Researcher: The target is the putative phospholipid-binding lipoprotein MlaA from Fundidesulfovibrio, possibly just one domain: MLVLALALAAQGCARKQAAAPLDPEDAPSAQIADPAEPWNRFWFGFNDVFFTYLGQPFSKGYKAVLPQYARDRIENIYSNALFPVRFLNAVFQLRPDKASRELGRFIVNSSFGLGGFLDLAASDKKLQPQSLDFGQTLGVWGADHGFYLVLPILGPSSLRDGFGMAVDATLQPTTYVDVPYLLTAGLYGAGRVNRLPEMIDLYMEIKRSAVEPYTAVRDAYAQLRERQVRQALAGAWYAPQAGEQAPAAPAAP

The starting binder is a nanobody: EVQLLESGGGEVQPGGSLRLSCAASGFIFMTYDMSWYRQAPGKQREWVSTIRFDGKADYAESVKGRFTISRDNAKNTLYLQMSSLRAEDTAVYYCAAFLYFPMPYGGKHYIDPDYWGQGTLVTVKP

With both chains numbered sequentially, not by an antibody scheme, how does it sit?

Modeller: All structures and outcomes here are computed, not measured. CDR3 supplies most contacts: binder F101 rests against target P156 and L224, binder P102 against target E198, M199 and L202, and binder D114 forms a salt bridge with target R227. In CDR2, R52 pairs with target E198, while M30 in CDR1 lies along target E205, I206 and S209.

Researcher: What does replacing H to D at position 109, in CDR3, do?

Modeller: Predicted binding is improved, and this becomes the working design. Histidine has no consistent partner, whereas aspartate grazes target R227 and Q231, and its charge may suit that arginine. The pose also shifts, letting binder D112 pair with target R230, so the benefit may be partly indirect.

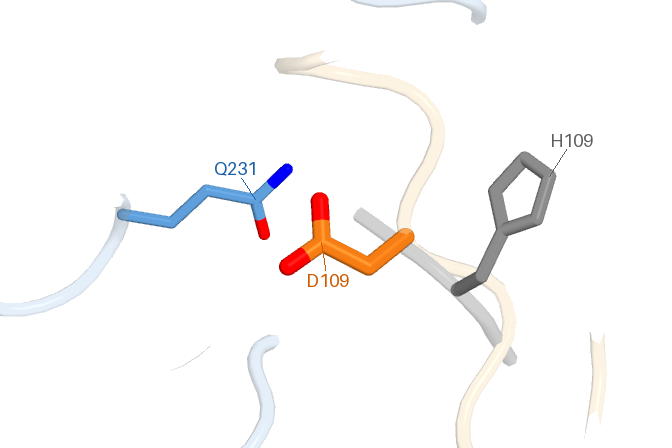
H to D at position 109 beside target Q231, with the old side chain gray, the new one orange and the target blue. Only one of the repeated predictions is pictured each time, with dashes for its possible hydrogen bonds; the text goes by what most predictions agree on, which may be fewer bonds.

Researcher: And T to I at position 31, in CDR1?

Modeller: It is predicted to be tolerated, without gain, so threonine stays. Both side chains lie against target L202 and I206, suggesting the hydroxyl is dispensable. The pose shifts, exchanging some CDR3 contacts for others.

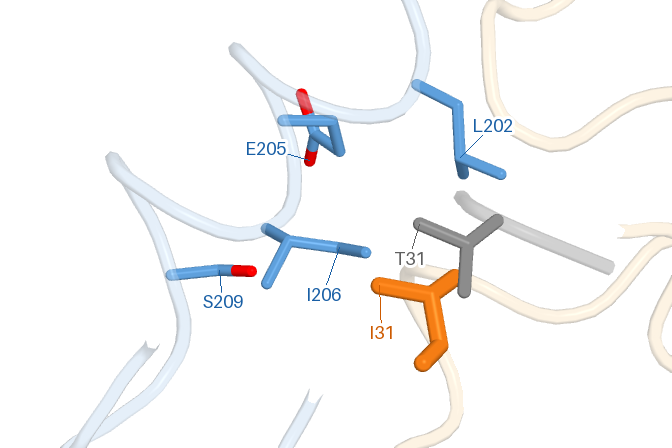
T to I at position 31, with target L202, E205, I206 and S209.

Researcher: What about D to H at position 114, in CDR3?

Modeller: This candidate scores below the working design. Aspartate hydrogen-bonds to target Q223 and pairs with target R227, a salt bridge that a mostly neutral histidine would probably forfeit. The new complex is too uncertain to show that directly.

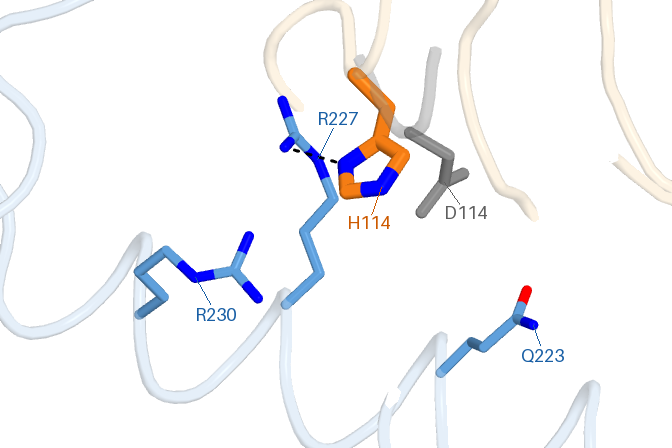
D to H at position 114, with target Q223, R227 and R230.

Researcher: How does P to D at position 102, in the same loop, fare?

Modeller: Predicted binding is reduced. Proline nestles against target E198, M199 and L202. Aspartate cannot be placed reliably, but an acid seems ill suited to a glutamate and two hydrophobic neighbours.

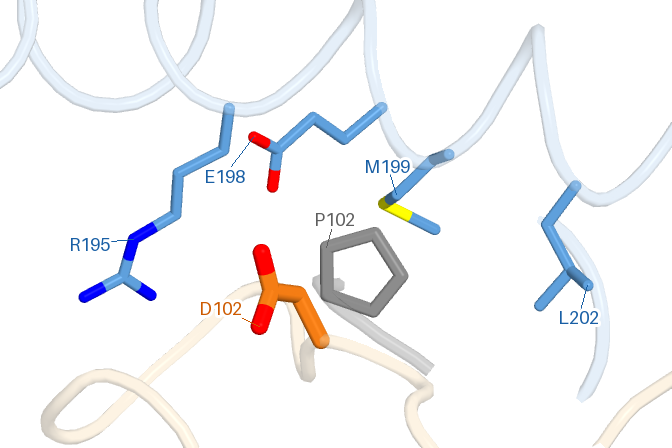
P to D at position 102, with target R195, E198, M199 and L202.

Researcher: And the opposite charge, P to R at position 102?

Modeller: It is predicted to be severely damaging, so proline stays. Again there is no trustworthy pose. Since both charges lose, the patch around target M199 and L202 probably favors a compact, nonpolar residue, and proline may also hold the loop in shape.

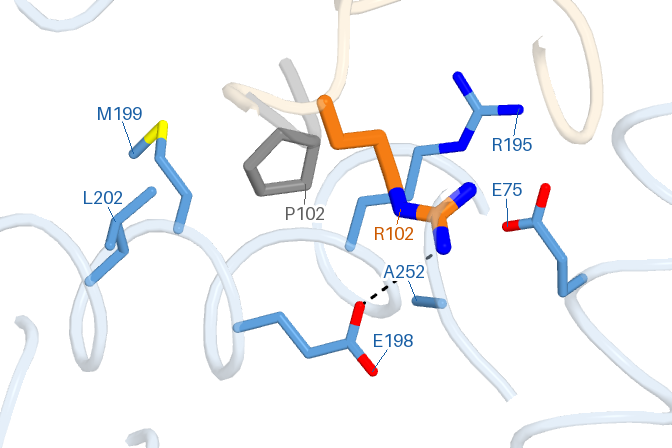
P to R at position 102, with target residues including R195, E198, M199 and L202.

Researcher: What comes of D to R at position 114?

Modeller: The replacement is predicted to destabilize the complex, and aspartate is kept. The new geometry is unresolved, but arginine could turn attraction to target R227 into repulsion. Together with histidine, it suggests that the negative charge matters.

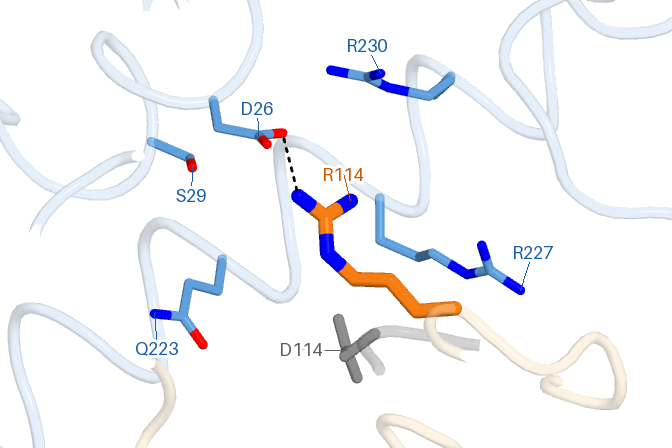
D to R at position 114, with target residues including Q223, R227 and R230.

Researcher: What about I to G at position 111, in CDR3?

Modeller: This scores above the working design and takes its place. Isoleucine only skims target Q231, A246 and A248, and glycine stays near Q231. Binder Y37 and K108 gain hydrogen bonds to the target backbone at P247 and A252, while binder D112 loses its salt bridge. Glycine may let the loop settle more comfortably.

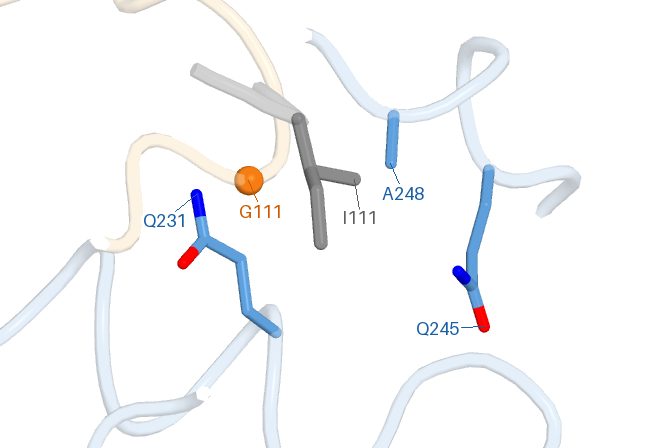
I to G at position 111, with target Q231, Q245 and A248.

Researcher: And M to V at position 30, in CDR1?

Modeller: It is predicted to stabilize the complex and is carried forward. By now methionine contacts only target E205, whereas valine meets E205, I206 and S209. A short, branched side chain may fit closer to this helix. The pose shifts too, bringing binder F53 against target D201 and E205, though binder Y37 loses its hydrogen bond.

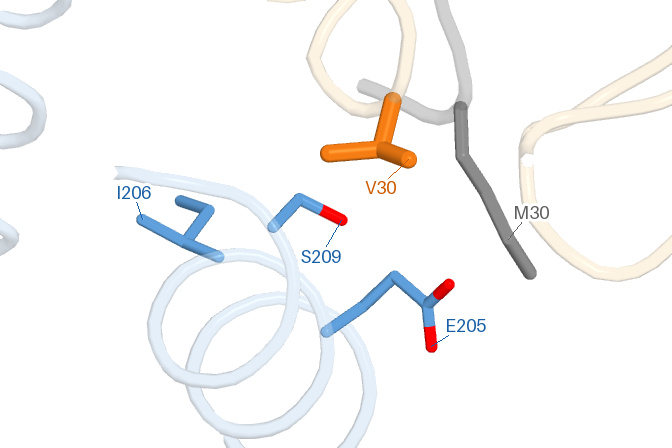
M to V at position 30, with target E205, I206 and S209.

Researcher: What does K to S at position 108, in CDR3, do?

Modeller: Predicted binding is reduced, so lysine remains. It reaches target E75, while serine merely brushes target S131. Binder D109 also loses a hydrogen bond to target Q228. Lysine's length and positive charge may both help beside the glutamate.

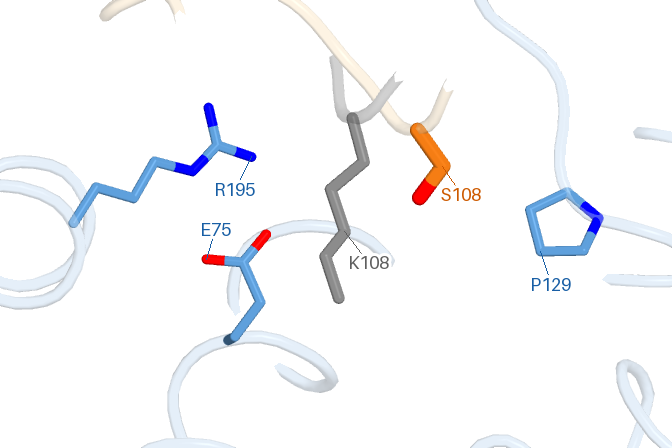
K to S at position 108, with target E75, P129 and R195.

Researcher: And next door, G to Y at position 107?

Modeller: Predicted binding is essentially unchanged, and glycine stays. Glycine hardly reaches target R195, whereas tyrosine lies against target L82, R86 and L132 and hydrogen-bonds to the backbone of L82. The contacts do not explain why this brings no gain.

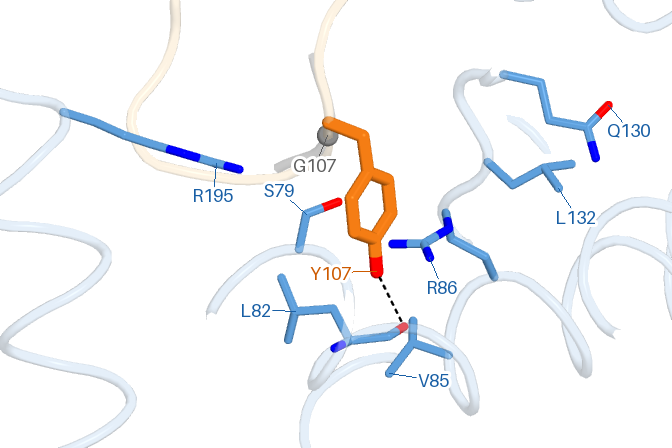
G to Y at position 107, with target residues including L82, R86, L132 and R195.

Researcher: How about D to M at position 112, in CDR3?

Modeller: The candidate scores level with the working design and is set aside. Either residue makes only glancing contact with target Q231 and alanines near the target's C-terminus, so the charge seems to matter little at this stage.

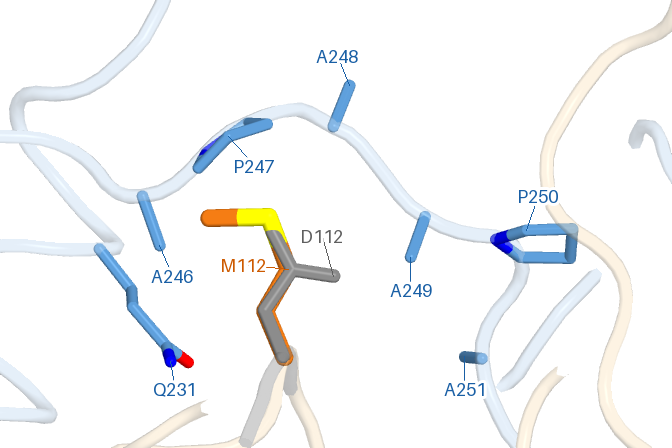
D to M at position 112, with target Q231 and A246 through A251.

Researcher: And F to Y at position 98, also in CDR3?

Modeller: It is predicted to be neutral, so phenylalanine is retained. Both rings lean on target R227, and the added hydroxyl finds no evident partner.

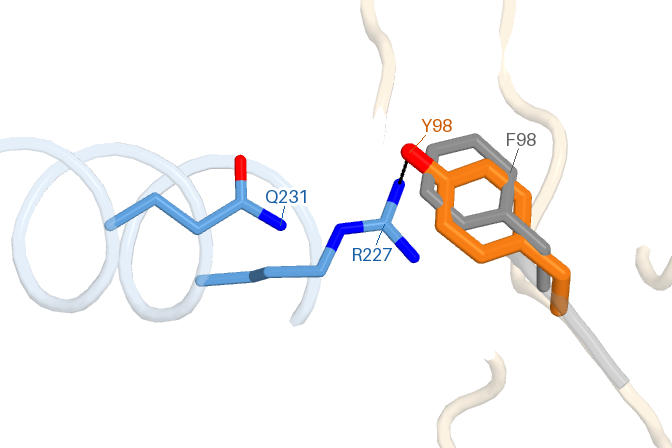
F to Y at position 98, with target R227 and Q231.

Researcher: What about D to E at position 112?

Modeller: Predicted binding is about the same, leaving aspartate in place. The longer acid trades light contact with target Q231 and A248 for packing against target Q245, while binder D109 loses packing with target Q228. These changes may offset each other.

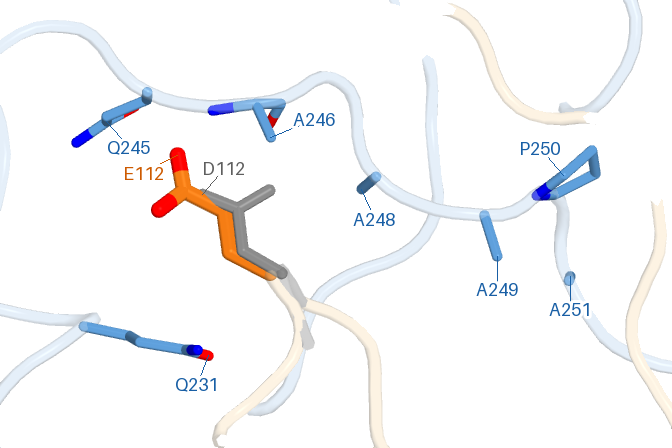
D to E at position 112, with target residues including Q231, Q245 and A248.

Researcher: What follows from F to R at position 101, in CDR3?

Modeller: It is predicted to be damaging and is dropped. Phenylalanine sits in a largely hydrophobic patch formed by target P156, V217, A220, Y221 and L224. In a different pose, arginine keeps only L224 and approaches the positive target R227. Lost packing and charge repulsion are both plausible causes.

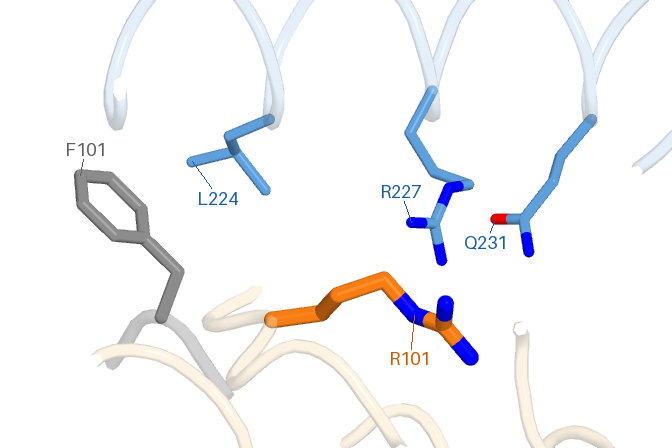
F to R at position 101, with the old binder laid onto the new pose beside target L224, R227 and Q231.

Researcher: And T to A at position 31?

Modeller: This scores about even with the working design, which keeps threonine. Alanine preserves the contact with target I206. Given the isoleucine result, the position appears to accept some range of sizes.

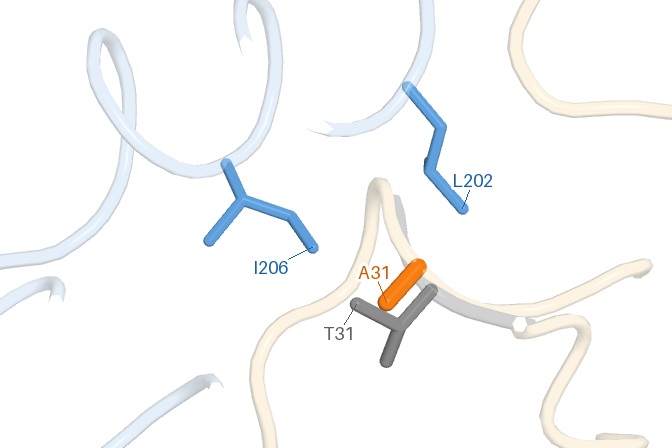
T to A at position 31, with target L202 and I206.

Researcher: How does Y to S at position 105, in CDR3, fare?

Modeller: The replacement is predicted to be tolerated, though it is not adopted. Tyrosine contacts target L154 and M165 and hydrogen-bonds to the backbone of target P156, while serine just grazes target M165 and R195. A new backbone hydrogen bond from binder P104 to target R195 might compensate, but the contacts do not fully explain the tie.

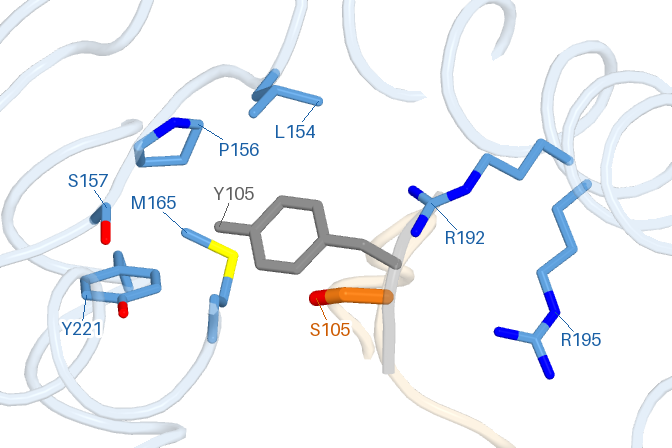
Y to S at position 105, with target residues including L154, P156, M165 and R195.

Researcher: And F to Y at position 53, in CDR2?

Modeller: Predicted binding is effectively unchanged, so phenylalanine stays. Both residues cover target D201, L202 and E205, suggesting the shared ring does the work.

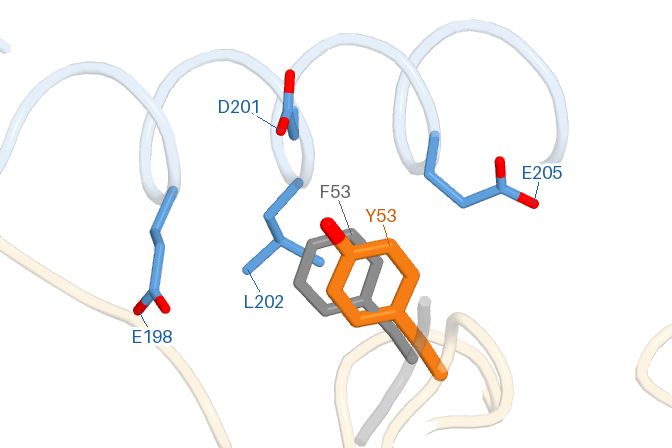
F to Y at position 53, with target E198, D201, L202 and E205.

Researcher: Which design comes out best overall?

Modeller: The one combining H to D at position 109, I to G at position 111 and M to V at position 30. It scores far above the start, with moderate confidence in its predicted interface. Its sequence is: EVQLLESGGGEVQPGGSLRLSCAASGFIFVTYDMSWYRQAPGKQREWVSTIRFDGKADYAESVKGRFTISRDNAKNTLYLQMSSLRAEDTAVYYCAAFLYFPMPYGGKDYGDPDYWGQGTLVTVKP

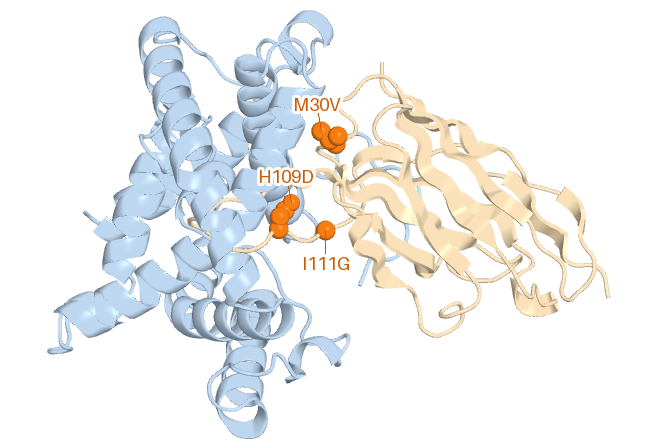
The whole final complex, with the target pale blue, the binder pale orange and side chains that differ from the start as orange spheres.

Researcher: So what does this target want from a binder?

Modeller: The predictions favor nonpolar packing bordered by complementary charges. That means a hydrophobic ring at binder position 101 for the patch around target Y221 and L224, proline at 102 against target M199 and L202, and a compact valine at 30 beside target I206. They favor acids at binder positions 109 and 114, both paired with target R227 in the final model, along with lysine at 108 near target E75 and glycine at 111.

Binder positions 31, 53, 98, 105, 107 and 112 accept the alternatives tried, and extra contacts alone do not ensure better predicted binding. The changes to avoid are a charge at 102, arginine at 101, losing the acid at 114 and trimming the lysine at 108 to serine.